Fitting a nanobody to an acidic, partly hydrophobic site on a bacterial metallopeptidase

This site on a bacterial metallopeptidase family protein mixes aspartates and glutamates with leucine, isoleucine, methionine and proline, spread over helices and loops. A binder has to cover the nonpolar groups while leaving the nearby carboxylates access to water or a polar partner. All structures here are models, and every effect on binding is computed rather than measured.

Target sequence: MVNLSQKEFDRMVHLAIRRIPEAIRKQLHNIIITVQRRPSRKLLAELDLPADEPLLGIFQGTPLTERSATVPPLYPDTIFLFQEPLEAMCANLEELQLEIEITVVHEVAHYLGMGEAELAALGYE

Starting nanobody: QVQLQESGGGLVQPGGSLRLSCAASGTSVSTGYMGWYRQAPGKERELVASITSLGGTVYAESVEGRFTISRDNVKNTLYLQMNSLKPEDTAMYYCRDLWKNSWGQGTQVTVSS

Co-folded model of the target and the binder:
């Protein structure tokens, strides 16, 4: 069971981001990445998910394919990472780094409107 | 289109075992983020077990040590091995692809004497 301080977890996120392929990583300069301890009950209810859902991360914002040129977004494009579920799924720090990488990539795919075939071509599903 | 089809449910006595299967198409069980959920009558749907692409697993406290989530990459099938079944395990069980937010139709498990 992995159990990091918030500072240690933030460092792991930075290390994981550097492993992300350049085509995807360059998109992150337009996206806020933030860490929360766990998903809130309000968020899970809004997503129609069980209260114990092990949600690893989520993109909140307007995907590029849906963005209006004349209607600004209500809040900045943000990927939330949830520390407790991520740590619970991992036996060691190497697995945690990889799981964070995978989670960020899937959430960036939402931002880009990336399809399953495009994500698979980059080595993610 | 993702399709998830559960099977293996049924009536079983307390202390018995069942293995649930979830045959998947349109998604890869071996590299996906998959889970089993259940819903008993009058209760909210709850997580039973999940498995990440890296093989990391999480179990609900009520089933830990009794249930095992696993997958067969050749058959593209997710499994839930349920041992030492109790009446409180009675529920409709659902397979889910967590990244694609796709649900199966469910399979009924009934544990009664």
């Amino acid at each position: 069971m992995v159990n990091l301080s918030q500072k240690e977890f933030d460092r792991m996120v930075h290390l994981a981001i550097r492993r992300i392929p350049e085509a995807i990583r360059k998109q992150l300069h337009n996206i806020i990445i933030t860490v929360q301890r766990r998903p809130s009950r309000k968020l899970l209810a809004e997503l129609d998910l069980p209260a114990d859902e092990p949600l690893l991360g989520i993109f909140q914002g307007t995907p590029l394919t849906e963005r209006s040129a004349t209607v600004p977004p209500l809040y900045p494009d943000t990927i939330f990472l949830f520390q407790e579920p991520l740590e619970a799924m991992c036996a060691n720090l190497e697995e945690l780094q990889l799981e964070i990488e995978i989670t960020v990539v899937h959430e960036v795919a939402h931002y880009l409107g990336m399809g399953e075939a495009e994500l698979a071509a980059l080595g993610y599903e | 289109q993702v399709q998830l089809q559960e099977s293996g449910g049924g009536l079983v006595q307390p202390g018995g075992s069942l293995r649930l299967s979830c045959a998947a198409s349109g998604t890869s069980v071996s590299t996906g983020y998959m889970g089993w959920y259940r819903q008993a009558p009058g209760k909210e749907r709850e997580l039973v077990a999940s498995i990440t692409s890296l093989g990391g697993t999480v179990y609900a406290e009520s089933v830990e040590g009794r249930f095992t989530i696993s997958r067969d990459n050749v058959k593209n099938t997710l499994y839930l091995q349920m041992n030492s079944l109790k009446p409180e395990d009675t529920a409709m069980y659902y397979c889910r692809d967590l990244w694609k937010n796709s649900w199966g139709q469910g399979t009924q498990v009934t544990v009664s004497s």

Numbering runs sequentially along each chain, without an antibody numbering scheme. All substitutions are in the nanobody, and each design is compared with the baseline, meaning the best design so far.

The first design combines Ser53→Phe and Leu54→Pro in CDR2, and predicted binding is much weaker. In the baseline, Ser53 grazes target Ile102, while Leu54 rests against target Leu98 and Glu99. The variant has no reliable pose. Phenylalanine adds bulk and proline restricts the backbone, so either could upset the loop.

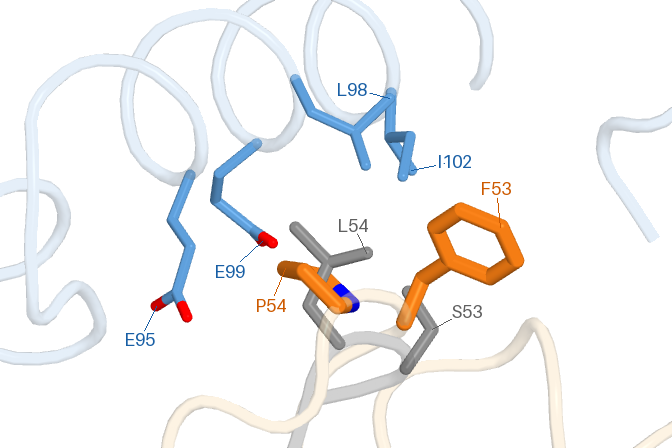
Ser53→Phe and Leu54→Pro near target Glu95, Leu98, Glu99 and Ile102, with old side chains in gray, new ones in orange and target residues in blue. Throughout, dashed lines are the polar contacts of just the one model drawn; the text follows the consensus of the predictions, so the two can differ.

With Leu54→Met alone, predicted affinity is lower. No dependable pose emerges, but branched leucine may fit against target Leu98 and Glu99 better than a flexible, unbranched chain does.

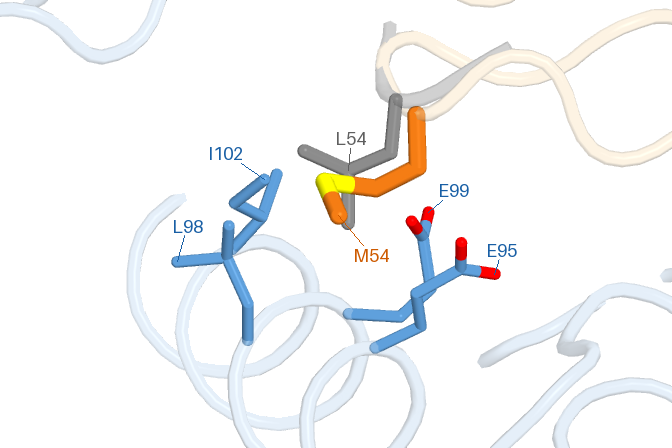
Leu54→Met beside target Glu95, Leu98, Glu99 and Ile102.

Gly26→His in CDR1 together with Trp99→Lys in CDR3 greatly reduces predicted binding. Gly26 only brushes target Glu116, whereas Trp99 lies against target His106. Losing the broad indole ring is a plausible cause, though the pose is uncertain and the two substitutions cannot be separated.

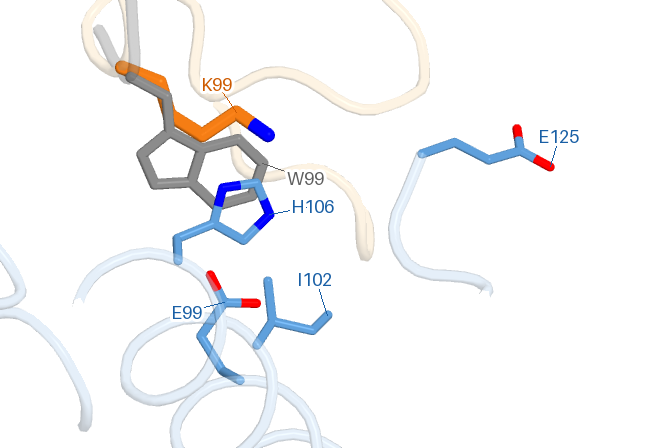
Trp99→Lys with target Glu99, Ile102, His106 and Glu125.

Next come Thr52→Lys and Gly56→Lys in CDR2, and predicted binding is far weaker. Thr52 sits against target Met89 and Glu99, and Gly56 just reaches Met89. The variant cannot be placed with confidence. Lysines complement the site's charge, but may be too long for these positions.

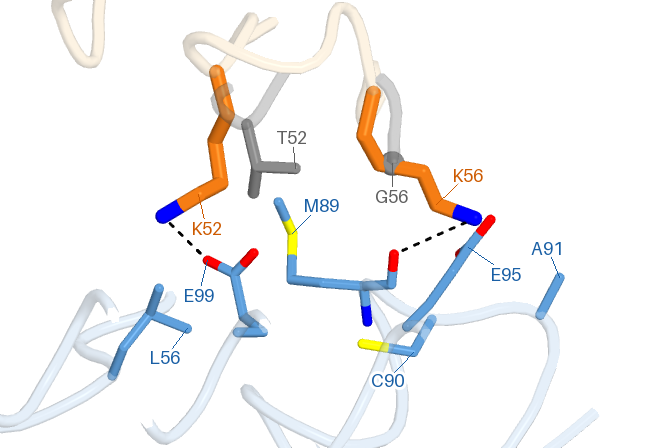
Thr52→Lys and Gly56→Lys among target Leu56, Met89, Cys90, Ala91, Glu95 and Glu99.

Pairing Ser28→Gln in CDR1 with Ile51→Tyr in CDR2 gives much lower predicted affinity. Ser28 hydrogen-bonds to target Glu125, and Ile51 makes marginal contact with target Met89. Glutamine can also donate a hydrogen bond, so the large tyrosine may be disturbing the loop's base, but there is no trustworthy pose to check.

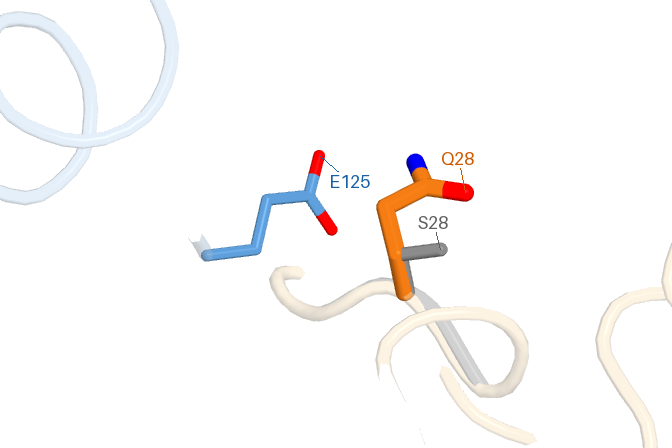
Ser28→Gln near target Glu125, with the variant laid onto the earlier design's pose.

Ser28→Leu on its own leaves predicted binding weaker. The pose is again unresolved, though a leucine side chain cannot replace serine's hydrogen bond to target Glu125.

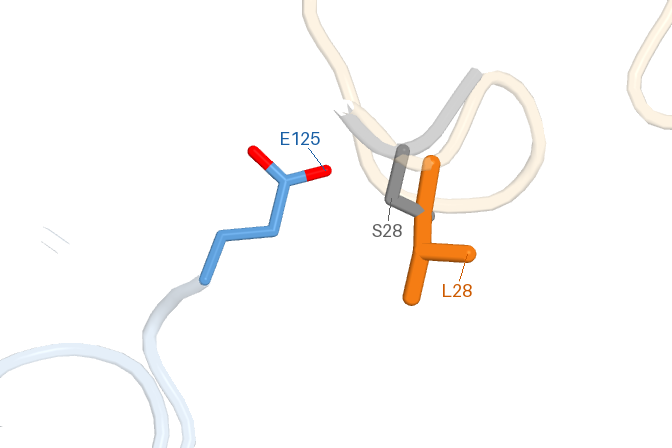
Ser28→Leu next to target Glu125.

For Gly56→Asp in CDR2 with Arg96→Met in CDR3, predicted binding is sharply reduced. Methionine cannot keep the salt bridge from Arg96 to target Glu53, and aspartate adds a charged side chain where glycine skims target Met89. Either could matter, and the model offers no firm pose.

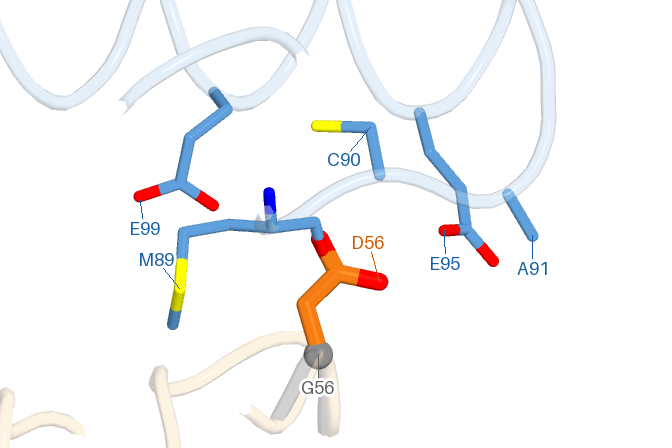
Gly56→Asp near target Met89, Cys90, Ala91, Glu95 and Glu99, with the variant laid onto the earlier design's pose.

With Val58→Tyr in CDR2 and Leu98→Ile in CDR3, predicted binding is much stronger. Valine contacts target Ala88 and Met89. Tyrosine keeps Met89, extends to target Pro54 and hydrogen-bonds to target Asp52. The binder's residue 98 gives up its packing on Pro54 and, as isoleucine, only grazes target Glu53.

Elsewhere, framework Leu47 gains contact with target Glu53, framework Glu46 no longer sits close to the like-charged Asp52, and binder Tyr33 loses its hydrogen bond to the Pro54 backbone. A ring with a polar tip seems well suited to this mixed patch, although the gain belongs to the pair. Both substitutions enter the baseline.

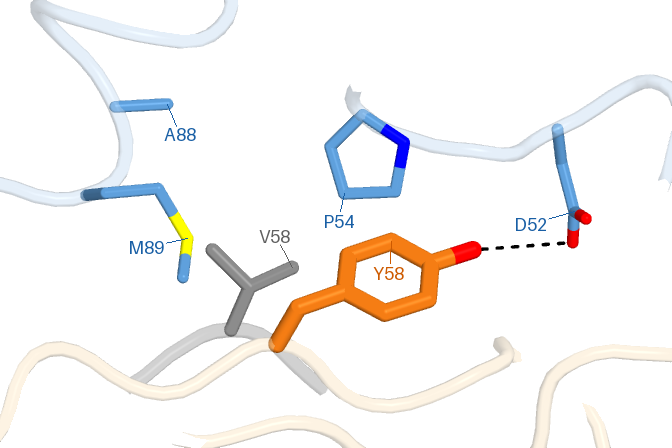
Val58→Tyr with target Asp52, Pro54, Ala88 and Met89.

On this new baseline, Leu54→Met makes predicted affinity much lower. Leucine here touches target Glu95, Leu98, Glu99 and Ile102, while methionine keeps only Leu98 and Ile102. Binder Tyr33 regains its backbone hydrogen bond, but Thr31 loses its bond to target Glu125 and Thr52 loses contact with Glu99. Leucine's shape apparently helps seat the neighboring residues too.

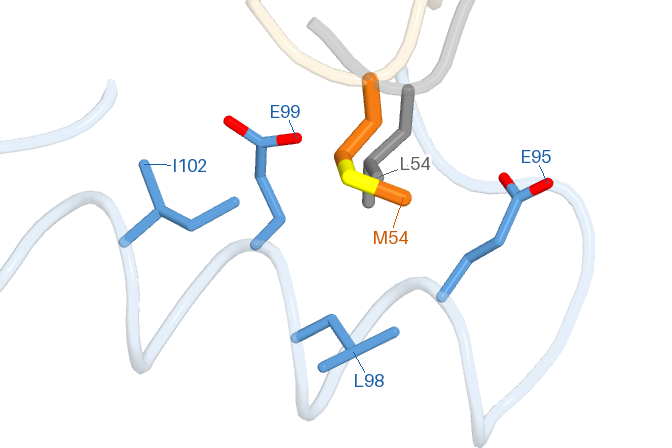
Leu54→Met against target Glu95, Leu98, Glu99 and Ile102.

Thr52→Arg greatly weakens predicted binding. No reliable pose is found. As with the earlier lysine, a long chain probably struggles to fit where threonine nestles against target Met89 and Glu99.

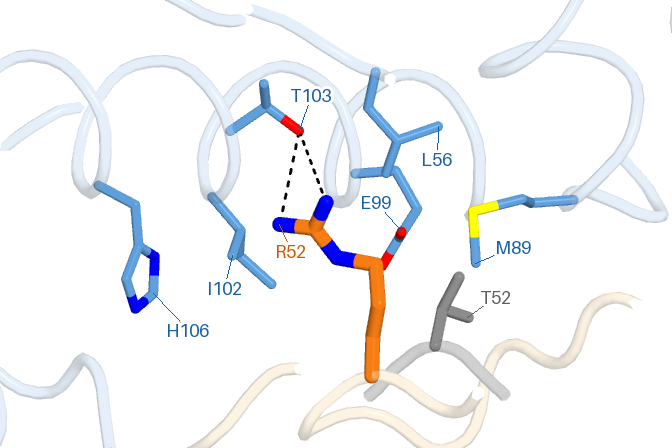
Thr52→Arg among target Leu56, Met89, Glu99, Ile102, Thr103 and His106.

Ser53→Glu improves predicted binding. Serine makes only slight contact with target Glu99 and Ile102, whereas glutamate packs against Ile102, presumably through its methylene groups. It also brings a negative charge close to Glu99, so the added packing seems to outweigh some repulsion. This substitution joins the baseline.

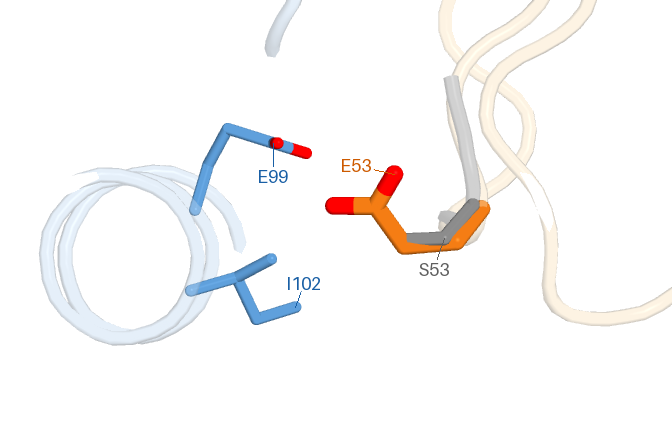
Ser53→Glu beside target Glu99 and Ile102.

When Tyr33→Phe in CDR1 is combined with Tyr58→Ser, predicted affinity is far lower. Phe33 keeps target Leu56 but loses Met89. Ser58 keeps Met89 but loses Pro54 and the hydrogen bond to Asp52, and binder Leu47 loses contact with target Glu53. Both positions shed contacts, so neither can take the blame alone.

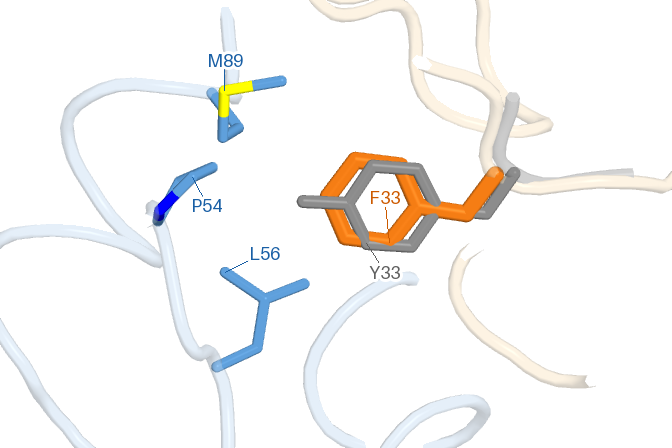
Tyr33→Phe with target Pro54, Leu56 and Met89.

Tyr33→Ile plus Trp99→Leu also reduces predicted binding greatly. In this baseline, Tyr33 covers target Leu56 and Met89, and Trp99 spans Leu56, Ile102, Thr103 and His106. The variant's pose is uncertain, but smaller aliphatic chains probably cannot cover the same surface.

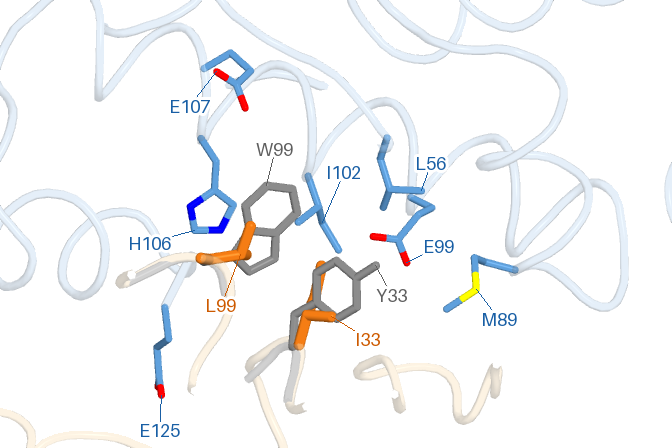
Tyr33→Ile and Trp99→Leu near target Leu56, Met89, Glu99, Ile102, His106, Glu107 and Glu125, with the variant laid onto the earlier design's pose.

With Tyr58→Glu, predicted binding is much weaker. Glutamate still lies against target Pro54 and Met89, but the hydrogen bond to Asp52 disappears, as does binder Leu47's contact with target Glu53. This single substitution suggests that tyrosine's ring and donor hydroxyl offer something a carboxylate cannot.

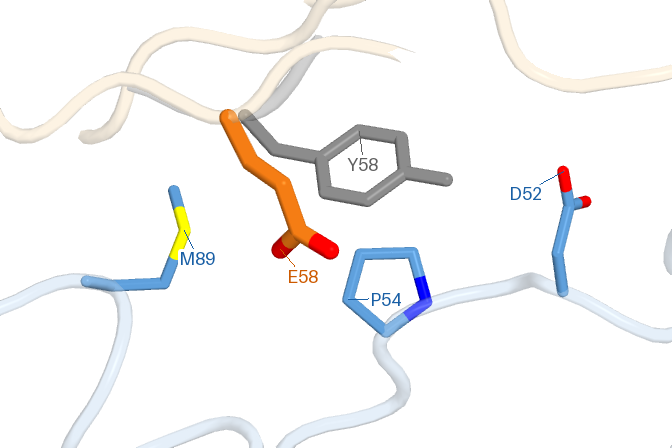
Tyr58→Glu with target Asp52, Pro54 and Met89.

Leu54→Phe with Tyr58→Ser gives far lower predicted affinity. The pair removes the hydroxyl that reaches target Asp52 and puts a rigid ring where leucine fits against target Glu95, Leu98, Glu99 and Ile102. With no dependable pose, the effect of phenylalanine itself stays unknown.

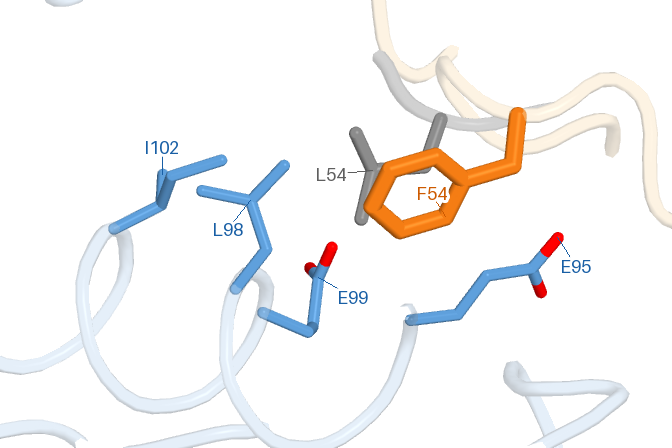
Leu54→Phe beside target Glu95, Leu98, Glu99 and Ile102.

After Ser28→His, predicted binding is essentially unchanged. In the current baseline serine only brushes target Glu125, and histidine forms a hydrogen bond to it. The bond brings no clear gain, perhaps because water competes for it, and Ser28 stays.

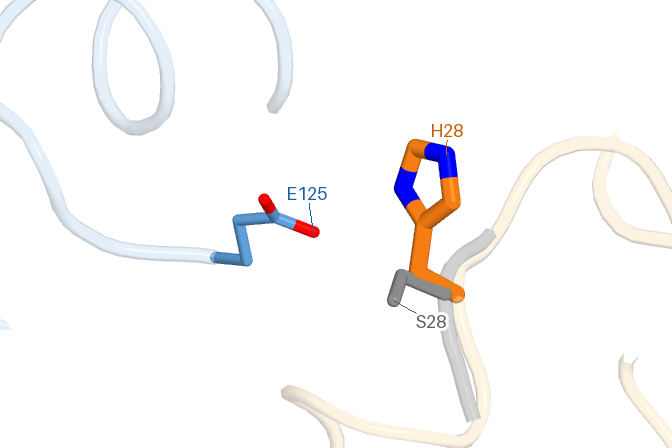
Ser28→His next to target Glu125.

Gly56→Arg strongly reduces predicted binding. Where glycine just reaches target Met89, arginine packs against Met89 and Ala91 and forms a salt bridge with Glu95. However, binder Tyr58 loses target Pro54, and Leu47 loses target Glu53. A side chain here seems to shift the binder at the expense of existing packing.

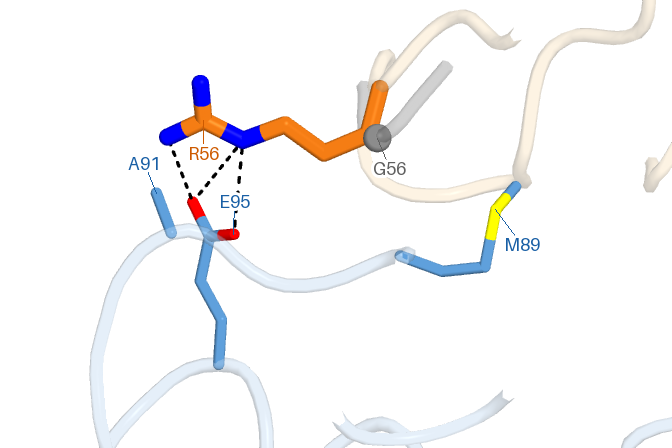
Gly56→Arg with target Met89, Ala91 and Glu95.

The best design overall carries Ser53→Glu, Val58→Tyr and Leu98→Ile. Its predicted binding is much stronger than that of the starting nanobody, and its interface is modelled with confidence.

Final nanobody: QVQLQESGGGLVQPGGSLRLSCAASGTSVSTGYMGWYRQAPGKERELVASITELGGTYYAESVEGRFTISRDNVKNTLYLQMNSLKPEDTAMYYCRDIWKNSWGQGTQVTVSS

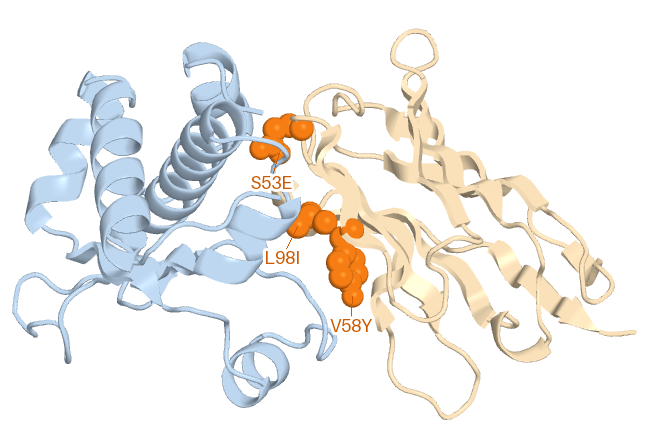
The whole final complex, with the target in pale blue, the binder in pale orange and side chains that differ from the start as orange spheres.

For this target, the predictions favor close packing with well-placed polar groups. In the binder's CDR2, that means tyrosine at 58 to join target Asp52, Pro54 and Met89, leucine at 54 against the helix bearing Leu98 and Ile102, and glutamate at 53 to reach Ile102. Compact Thr52 and Gly56 are best kept. Binder Tyr33 and Trp99 supply broad aromatic surfaces around target Leu56, though they were changed only in pairs.

The modelled interface also uses salt bridges from binder Arg45 to target Asp48 and from Arg96 to target Glu53, along with hydrogen bonds from Tyr37 to target Glu53 and from Thr31 to Glu125. Position 28 accepts serine or histidine better than leucine. The predictions argue against replacing Leu54 with methionine, giving up the aromatic residues, or placing long basic side chains at 52 or 56 simply because the site is acidic.